# Substitutions at the interface of a minibinder and a mycobacterial YbjN domain protein

The target is a YbjN domain-containing protein from Mycobacterium: MIQSFERQLIENWLRASELRFLMDRDGDFVLGFYSDHGPDYRVQLSAEGPEADVLCIRIHPDVVYPEASRERIDAFVAGWNRKTRWPKAFVVNDSRGRGIRVVGENSFPLGPGIHQALLDTFIITTIDSGQQMVAELDATANAVVSAHLETWLHSTE

The starting design is a 65-residue minibinder: MRISVKAMLSHVKEDDEDWEEFLELLALVGIEAKNEKELIEKFAKYYEKYGSFSWQDVKKKKEEQ

Co-folded model of the target and the binder:
Amino acid sequence: MIQSFERQLIENWLRASELRFLMDRDGDFVLGFYSDHGPDYRVQLSAEGPEADVLCIRIHPDVVYPEASRERIDAFVAGWNRKTRWPKAFVVNDSRGRGIRVVGENSFPLGPGIHQALLDTFIITTIDSGQQMVAELDATANAVVSAHLETWLHSTE
Amino acid sequence: MRISVKAMLSHVKEDDEDWEEFLELLALVGIEAKNEKELIEKFAKYYEKYGSFSWQDVKKKKEEQ
């Protein structure tokens, strides 16, 4: 059965899935997840567009990288986007000016409506692939950060 | 998947005015904490009981008082 997409459909999905969430000031849905192989991350779900009919799902690793890491992080993002189908990865500035962050995003234009099974697939696929993005980003960043910190410690003698 | 209250709260911490209002709304639902560890623990209990926290619903109740 095809349903009209609206923000309530996101909330219904979250509750049916027994997921814990925060509905924020703007009415967007935010979940936080622990990661076994990387930083914790947030999943943000919203209904975007002038008609609030675009399902937008954003994956936010809970880590800020120093500006000095920008070239390396840009390279990760480019490689990720080349080799994977989703989510789209991009670099943003940290809102408090502490450096840069990576965001993964899928957006689905659902003006015609959506079948429940397809909604399940869109959300689950995005979260699963976003988790993989978080893990691969962390593996790349930790190797470089660790080497940089070790060099710094030895050089201060 | 394991729930990270800390990661979710970092969303609100990105803006000082949002964080201050959020703490006021938490007090309305009985969540007051002296530090972040206590806040996370109490928020996790809230989730076990209610499943979600709705900024707009709690704010609406505040404004009706």
């Amino acid at each position: 059965m095809i349903q009209s997409f609206e923000r309530q459909l996101i909330e219904n999905w979250l509750r049916a899935s027994e997921l814990r969430f925060l509905m924020d000031r703007d009415g967007d849905f935010v979940l936080g997840f622990y990661s076994d192989h990387g930083p914790d991350y947030r999943v943000q779900l919203s209904a975007e567009g002038p008609e609030a009919d675009v399902l937008c799902i954003r994956i936010h690793p809970d880590v800020v990288y120093p500006e000095a890491s920008r070239e390396r992080i840009d390279a990760f993002v480019a490689g990720w986007n080349r080799k994977t189908r989703w989510p789209k990865a991009f670099v943003v500035n940290d809102s408090r000016g502490r450096g840069i962050r990576v965001v993964g995003e899928n957006s689905f234009p659902l003006g015609p409506g959506i079948h429940q099974a397809l909604l399940d697939t869109f959300i689950i696929t995005t979260i699963d692939s976003g988790q993989q993005m978080v893990a691969e980003l962390d593996a790349t960043a930790n190797a470089v950060v660790s080497a940089h910190l070790e060099t710094w410690l030895h050089s201060t003698e | 998947m394991r729930i990270s209250v800390k990661a979710m709260l970092s969303h609100v911490k990105e803006d000082d005015e949002d964080w201050e209002e959020f703490l006021e709304l938490l007090a309305l639902v009985g969540i007051e904490a002296k530090n972040e560890k206590e806040l996370i623990e109490k928020f996790a209990k809230y989730y076990e009981k209610y499943g979600s926290f709705s900024w707009q619903d709690v704010k609406k109740k505040k404004e009706e008082q």

The site centres on the target strands carrying Phe21 to Asp24 and Val30 to Phe33. These offer backbone hydrogen bonds and hydrophobic surface, bordered by charged target residues including Arg20, Arg25, Asp40, Arg42 and Asp62. All structures are modelled, so every effect on binding is a prediction, not a measurement.

Each candidate is made from, and compared with, the incumbent, the best design so far. Residues belong to the binder unless assigned to the target.

## The N-terminal loop and the C-terminal segment

Ile3Met/Glu48Lys is predicted to be neutral, so the starting design stays. Met3 still rests against target Arg20 but gives up isoleucine's contact with target Phe33. In helix 3, position 48 only grazes target Arg20 with either charge, which may explain why the reversal is tolerated.

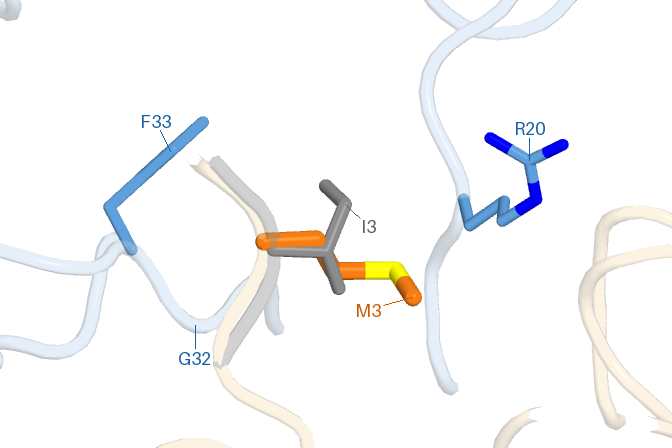
Ile3Met beside target Arg20, Gly32 and Phe33, with the old side chain gray, the new one orange and target residues blue. Only one of the repeated predictions is pictured each time, with dashes for its possible hydrogen bonds; the text follows the consensus of the predictions, so the two can differ.

Ser54Asn/Lys59Leu is predicted to strengthen binding and becomes the incumbent. Asn54, in the binder's strand, lies against target Met23 as serine did. In helix 4, Leu59 removes a positive charge close to target Arg25. Relief of repulsion is a plausible cause, although neither substitution is tested alone. Elsewhere, Glu48 gains a salt bridge to target Arg20, while Asp18 loses its bridge to target Arg25.

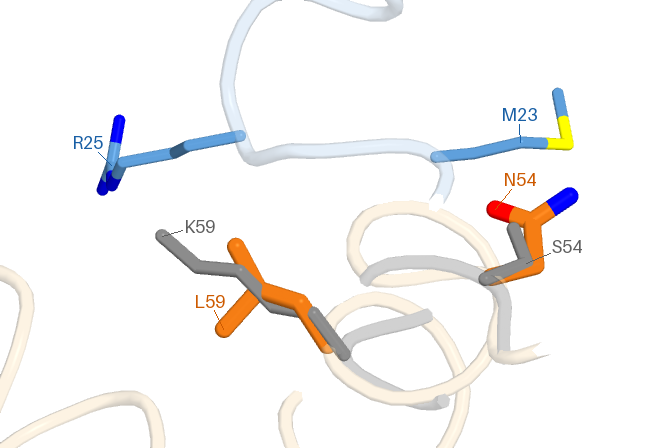
Ser54Asn/Lys59Leu with target Met23 and Arg25.

With Ser4Asp/Lys6Ser/Gln56Pro, predicted binding is much weaker. Ser4 hydrogen-bonds to target Asp40, whereas aspartate sets a like charge beside it. Pro56 contacts target Met23 but forfeits glutamine's hydrogen bond to the backbone of target Arg25. Either change could be costly; position 6 has no lasting contact before or after.

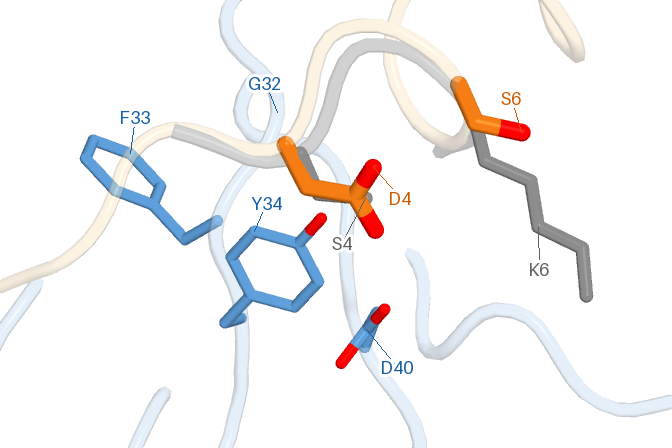
Ser4Asp/Lys6Ser with target Gly32, Phe33, Tyr34 and Asp40.

## Helix 1 and the surrounding contacts

Ala7Ser/Glu14Ser/Asp15Leu is predicted to be strongly deleterious. Ser7 gains a hydrogen bond to target Asp62, but Ser10 loses its bonds to target Asp62 and Arg42. The Glu14 salt bridge to target Arg42 also disappears, as does Asp15's faint contact with target Arg96. Disruption of this polar network probably outweighs the new bond.

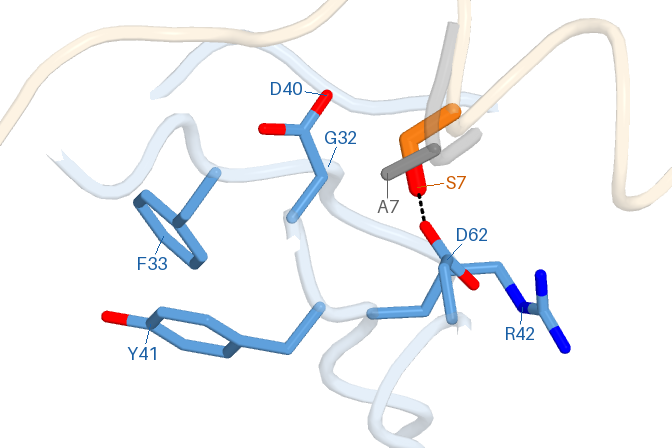
Ala7Ser with target Gly32, Asp40, Arg42 and Asp62.

Arg2Gly/Ser4Asn weakens predicted binding. Asn4 preserves serine's contacts and adds a hydrogen bond to the backbone of target Phe33. Gly2, however, loses arginine's packing and backbone pairing with target Tyr34, although Ile3 picks up a backbone bond there. Glycine's flexibility may loosen the loop.

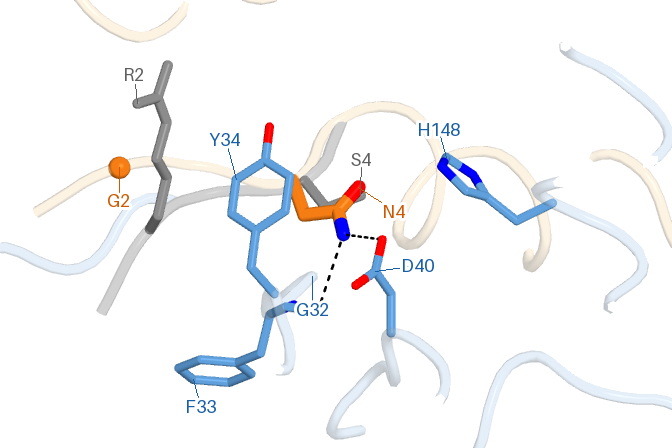
Arg2Gly/Ser4Asn with target Gly32, Phe33, Tyr34 and Asp40.

For Ile3Ser/Asp16Tyr/Trp55Gln, predicted binding is far weaker. Tyr16, in helix 2, trades a salt bridge with target Arg96 for a backbone hydrogen bond to it and packing on target Arg25. Ser3 still meets target Arg20, and Gln55 retains tryptophan's contacts with target Met23, Asp24 and Arg25, but both offer less nonpolar surface. Loss of Gly51's backbone pairing with target Phe21 may also contribute.

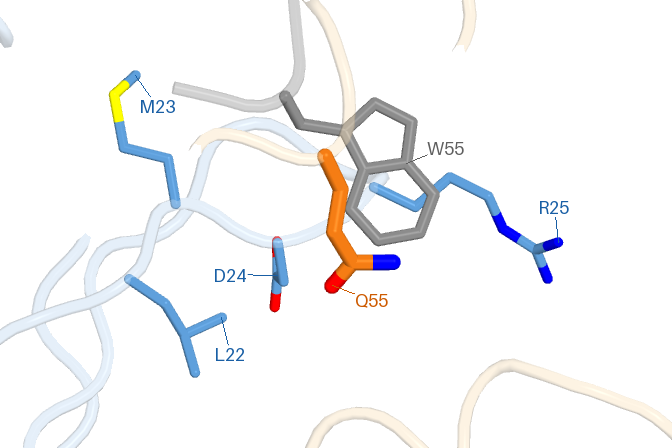
Trp55Gln with target Leu22, Met23, Asp24 and Arg25.

Met1Val/Lys13Glu is predicted to be deleterious. Met1 reaches target Phe33, Ile127 and Gln131, while the shorter valine reaches only the phenylalanine. Position 13 keeps its backbone hydrogen bond to target Arg96, so reduced terminal packing is the more visible explanation, though the Glu48 salt bridge is also lost.

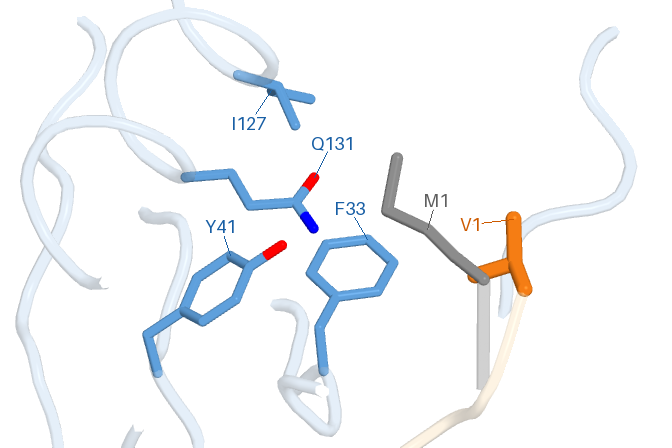
Met1Val with target Phe33, Ile127 and Gln131.

Arg2Ile/Met8Leu is also predicted to weaken binding. Ile2 maintains the contacts with target Tyr34, and Leu8 adds target Leu31 to methionine's packing on target Leu22 and Val30. Apart from the loss of the Glu48 salt bridge, the contacts do not explain the result.

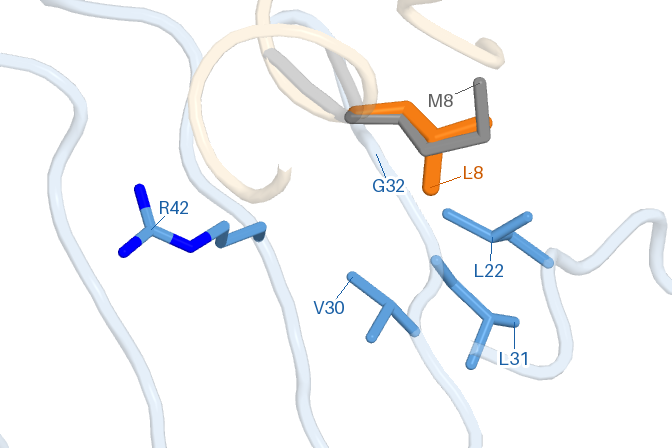
Met8Leu with target Leu22, Val30 and Leu31.

## Helix 3 and the hydrophobic face of the target strands

Predicted binding is weaker with Asp15Glu/Glu21Leu/Tyr47His. Glu15 forms a salt bridge to target Arg42, but Glu14 loses its own, and Leu21 gives up glutamate's bridge to target Arg25. In helix 3, His47 stays against target Arg20 while exchanging packing on target Phe21 for a hydrogen bond to its backbone. The new polar contacts apparently fail to offset the losses.

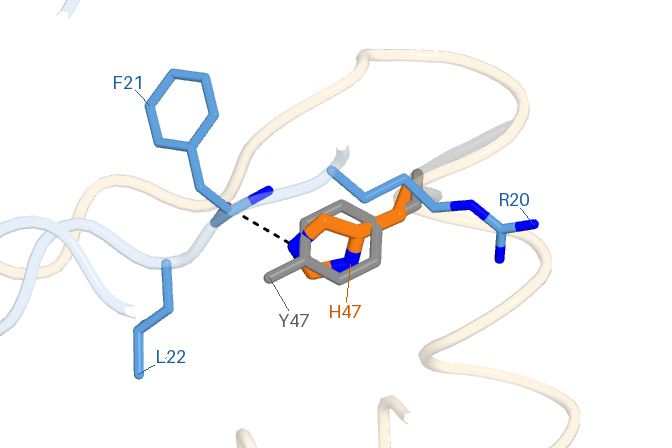
Tyr47His with target Arg20, Phe21 and Leu22.

Phe43Leu/Tyr47Leu is predicted to be beneficial, and both substitutions are carried forward. Leu47 loses tyrosine's packing on target Phe21 but stays against target Arg20 and adds a backbone hydrogen bond to it. Position 43 makes no persistent target contact with either residue. Salt bridges appear from Lys6 to target Asp62 and from Asp18 to target Arg25, suggesting that the binder sits somewhat differently.

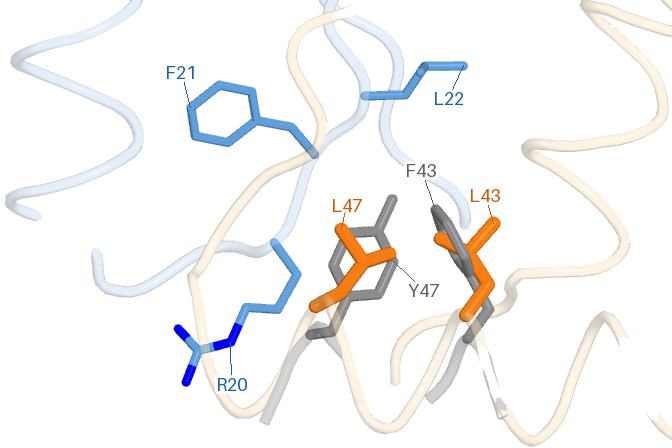
Phe43Leu/Tyr47Leu with target Arg20, Phe21 and Leu22.

Ile3Leu/Met8Ile/Leu47Phe gives stronger predicted binding and replaces the incumbent. Leu3 keeps the contact with target Arg20. Where Met8 touches target Phe21 and Leu31, Ile8 lies against target Leu22, Leu31 and Gly32. Phe47 drops leucine's backbone bond but spreads across target Arg20, Phe21 and Leu22. Together they may cover the hydrophobic face better, though their separate contributions are unresolved.

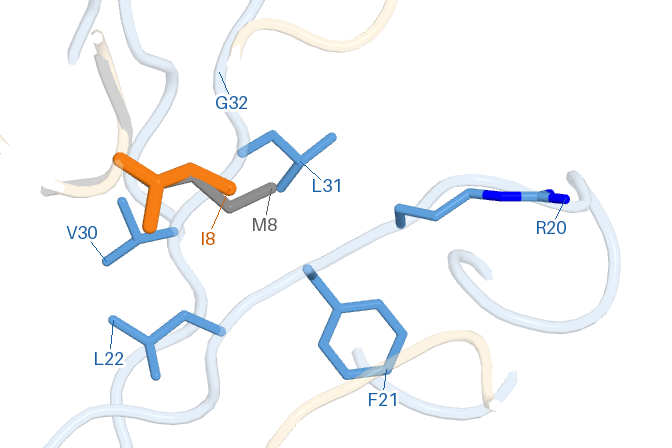
Met8Ile with target Phe21, Leu22, Leu31 and Gly32.

The predicted effect of Arg2Lys/Ser52Thr is neutral, leaving the incumbent in place. Lys2 holds on to target Tyr34 but lacks the salt bridge that Arg2 now makes to target Asp36. Thr52 still contacts target Phe21 and hydrogen-bonds to its backbone instead of to target Arg15. These conservative changes seem to be tolerated, or to offset each other.

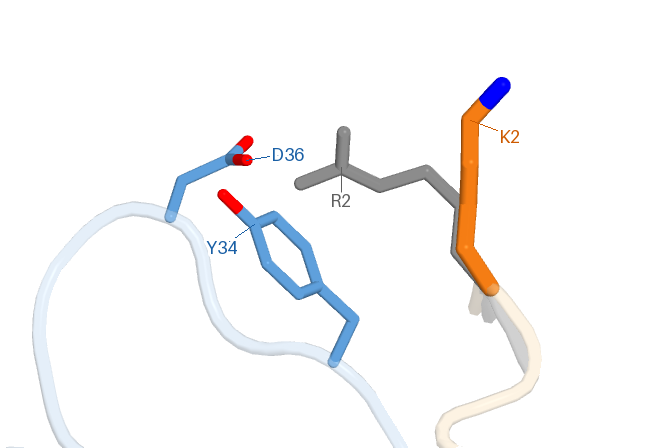
Arg2Lys with target Tyr34 and Asp36.

Ile8Pro/Glu48Ile/Tyr50Phe is predicted to weaken binding greatly, and the candidate cannot be placed reliably on the target. It removes Ile8's hydrophobic side chain, the Glu48 charge that pairs with target Arg20, and the hydroxyl of Tyr50, a residue that only skims target Arg15. Proline lacks a backbone amide hydrogen and may distort helix 1, but no dependable contacts are available to support this.

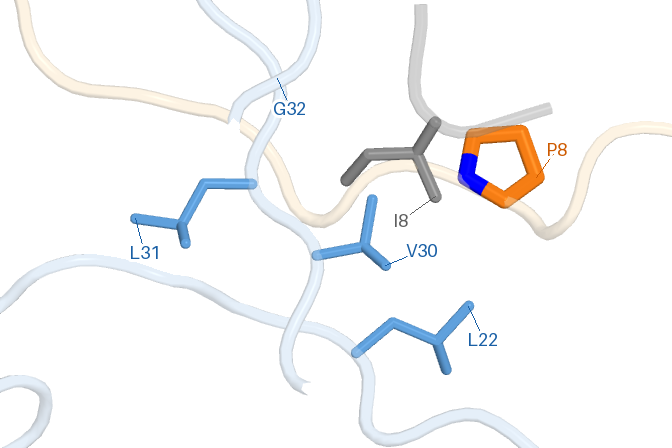
Ile8Pro with target Leu22, Val30, Leu31 and Gly32.

## The strand edges and the charged rim

Arg2Val/Ser4Leu/Ser10Gln makes predicted binding much weaker. Val2 loses arginine's hold on target Tyr34 and Asp36. Leu4 abandons serine's hydrogen bonds to target Gly32 and Asp40 and lies against target Arg20 and Leu31 instead. Gln10 still bonds to target Asp62, so displacement of the N-terminal loop is the likelier cause.

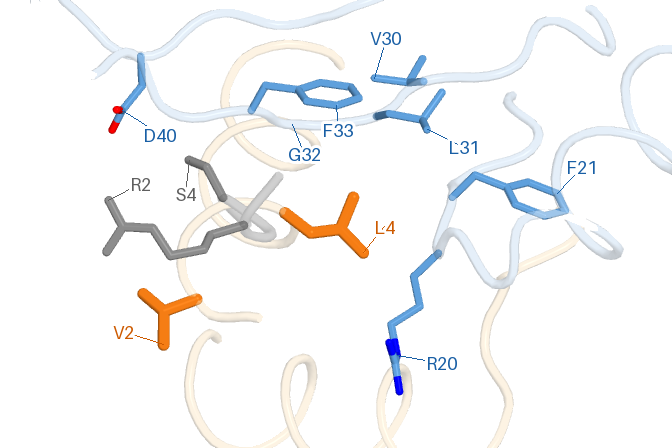
Arg2Val/Ser4Leu with target Arg20, Leu31, Gly32 and Asp40.

Arg2His/Glu14Tyr is predicted to be deleterious. His2 keeps the contacts with target Tyr34 but not the salt bridge to target Asp36. Tyr14 exchanges the bridge to target Arg42 for backbone hydrogen bonds to target Ser95 and Arg96 and packing on target Arg96 and Arg98. The charge pairs appear to be worth more than their replacements.

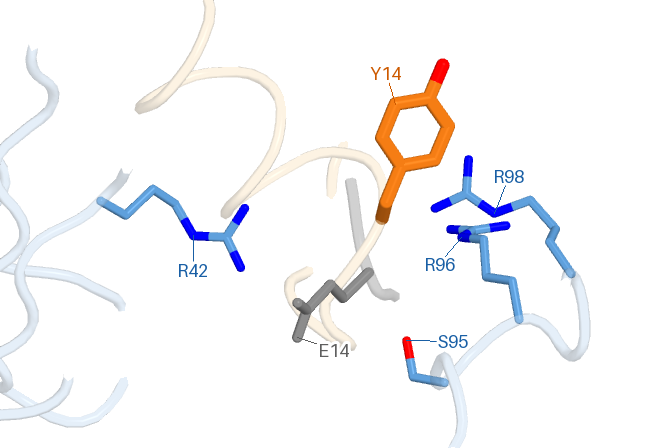
Glu14Tyr with target Arg42, Ser95, Arg96 and Arg98.

With Phe53Gly/Gln56Lys, predicted binding is far weaker, and no trustworthy bound arrangement emerges. In the incumbent, Phe53 pairs its backbone with target Phe21 and Met23 and rests on target Leu22, while Gln56 bonds to the backbone of target Arg25. Glycine removes the ring and may destabilize the strand, and lysine could be repelled by that arginine.

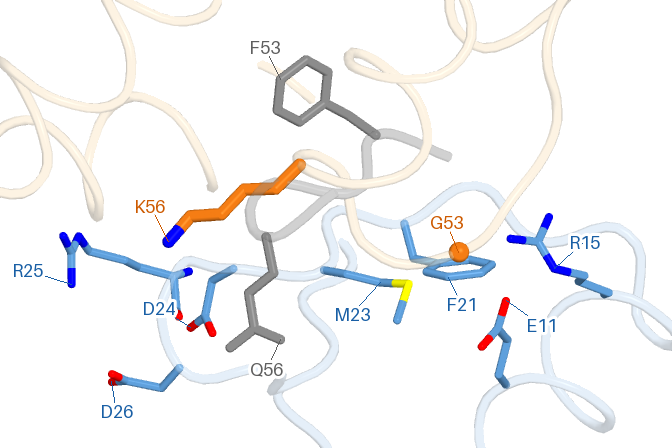
Phe53Gly/Gln56Lys laid onto the incumbent's pose, with target Phe21, Met23, Asp24 and Arg25.

Met1Ala/Glu14Lys/Phe47Tyr is predicted to weaken binding. Ala1 no longer reaches target Ile127 and scarcely meets target Phe33, and Lys14 replaces the salt bridge to target Arg42 with a like charge. Tyr47 gains hydrogen bonds to target Arg20 and Phe21 but loses packing on target Leu22. Both repulsion and reduced hydrophobic contact could contribute.

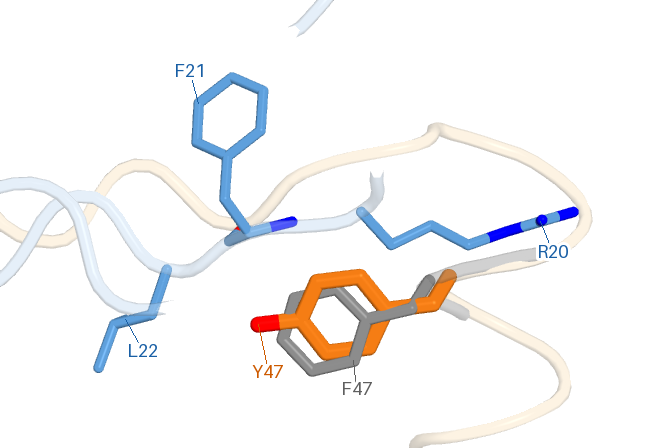
Phe47Tyr with target Arg20, Phe21 and Leu22.

Ser4Arg/Ala7Trp/Asp18Trp is predicted to be strongly deleterious. Arg4 forms a salt bridge with target Asp40, Trp7 extends well beyond alanine's contact with target Gly32, and Trp18 covers target Asp24 to Asp26, where aspartate made little contact. Yet positions 2 and 4 lose their backbone pairing with target Tyr34 and Gly32. The added bulk probably pushes the loop off the strand edge.

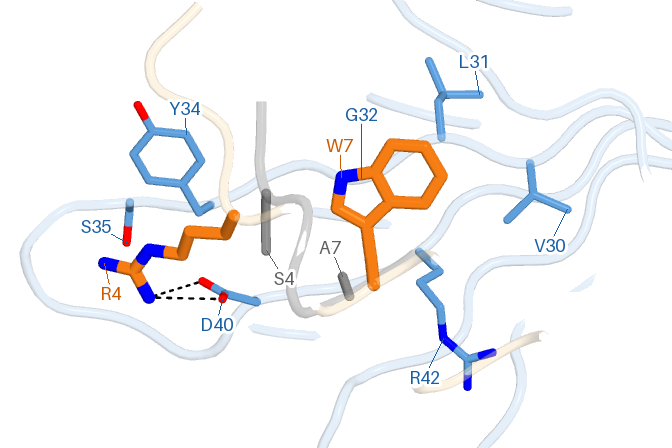
Ser4Arg/Ala7Trp with target Val30, Gly32, Tyr34, Asp40 and Arg42.

## The whole interface

The best design is the incumbent established by Ile3Leu/Met8Ile/Leu47Phe. Relative to the start it carries Ile3Leu/Met8Ile/Phe43Leu/Tyr47Phe/Ser54Asn/Lys59Leu, and its predicted binding is much stronger, with a confidently modelled interface.

Its sequence is: MRLSVKAILSHVKEDDEDWEEFLELLALVGIEAKNEKELIEKLAKYFEKYGSFNWQDVLKKKEEQ

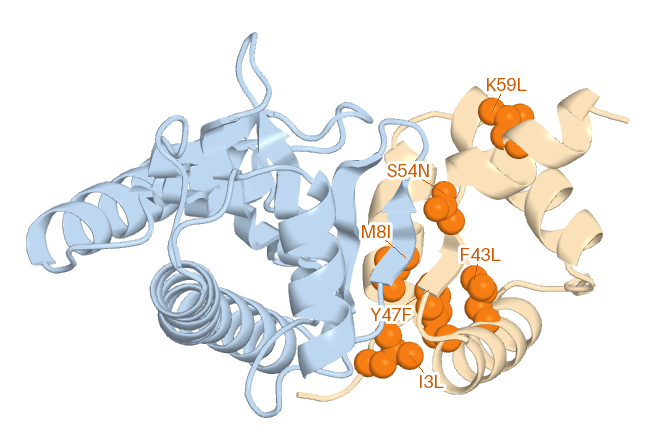
The final complex, with the target pale blue, the binder pale orange and side chains that differ from the start as orange spheres.

The predictions favor a binder that pairs its backbone with the target's strand edges: positions 2 and 4 with target Tyr34 and Gly32, and positions 51, 53 and 55 with target Phe21 and Met23. The preferred side chains there are arginine or lysine at 2, a small hydrogen-bonding serine at 4, and aromatics at 53 and 55, with a compact alanine nearby at 7. They also favor hydrophobic cover, from Ile8 and Phe47 around target Leu22 and from a long Met1 reaching target Phe33 and Ile127.

At the rim, the predictions favor acidic residues at 14, 16, 21 and 48 facing target Arg42, Arg96, Arg25 and Arg20, respectively, along with hydrogen bonds from Ser10 and Gln56 and an uncharged residue at 59. They disfavor like charges beside target Arg25, Asp40 or Arg42, glycine at 2 or 53, proline at 8 or 56, and bulk at 4 or 7. Because every candidate combines substitutions, these preferences are inferred from patterns across candidates.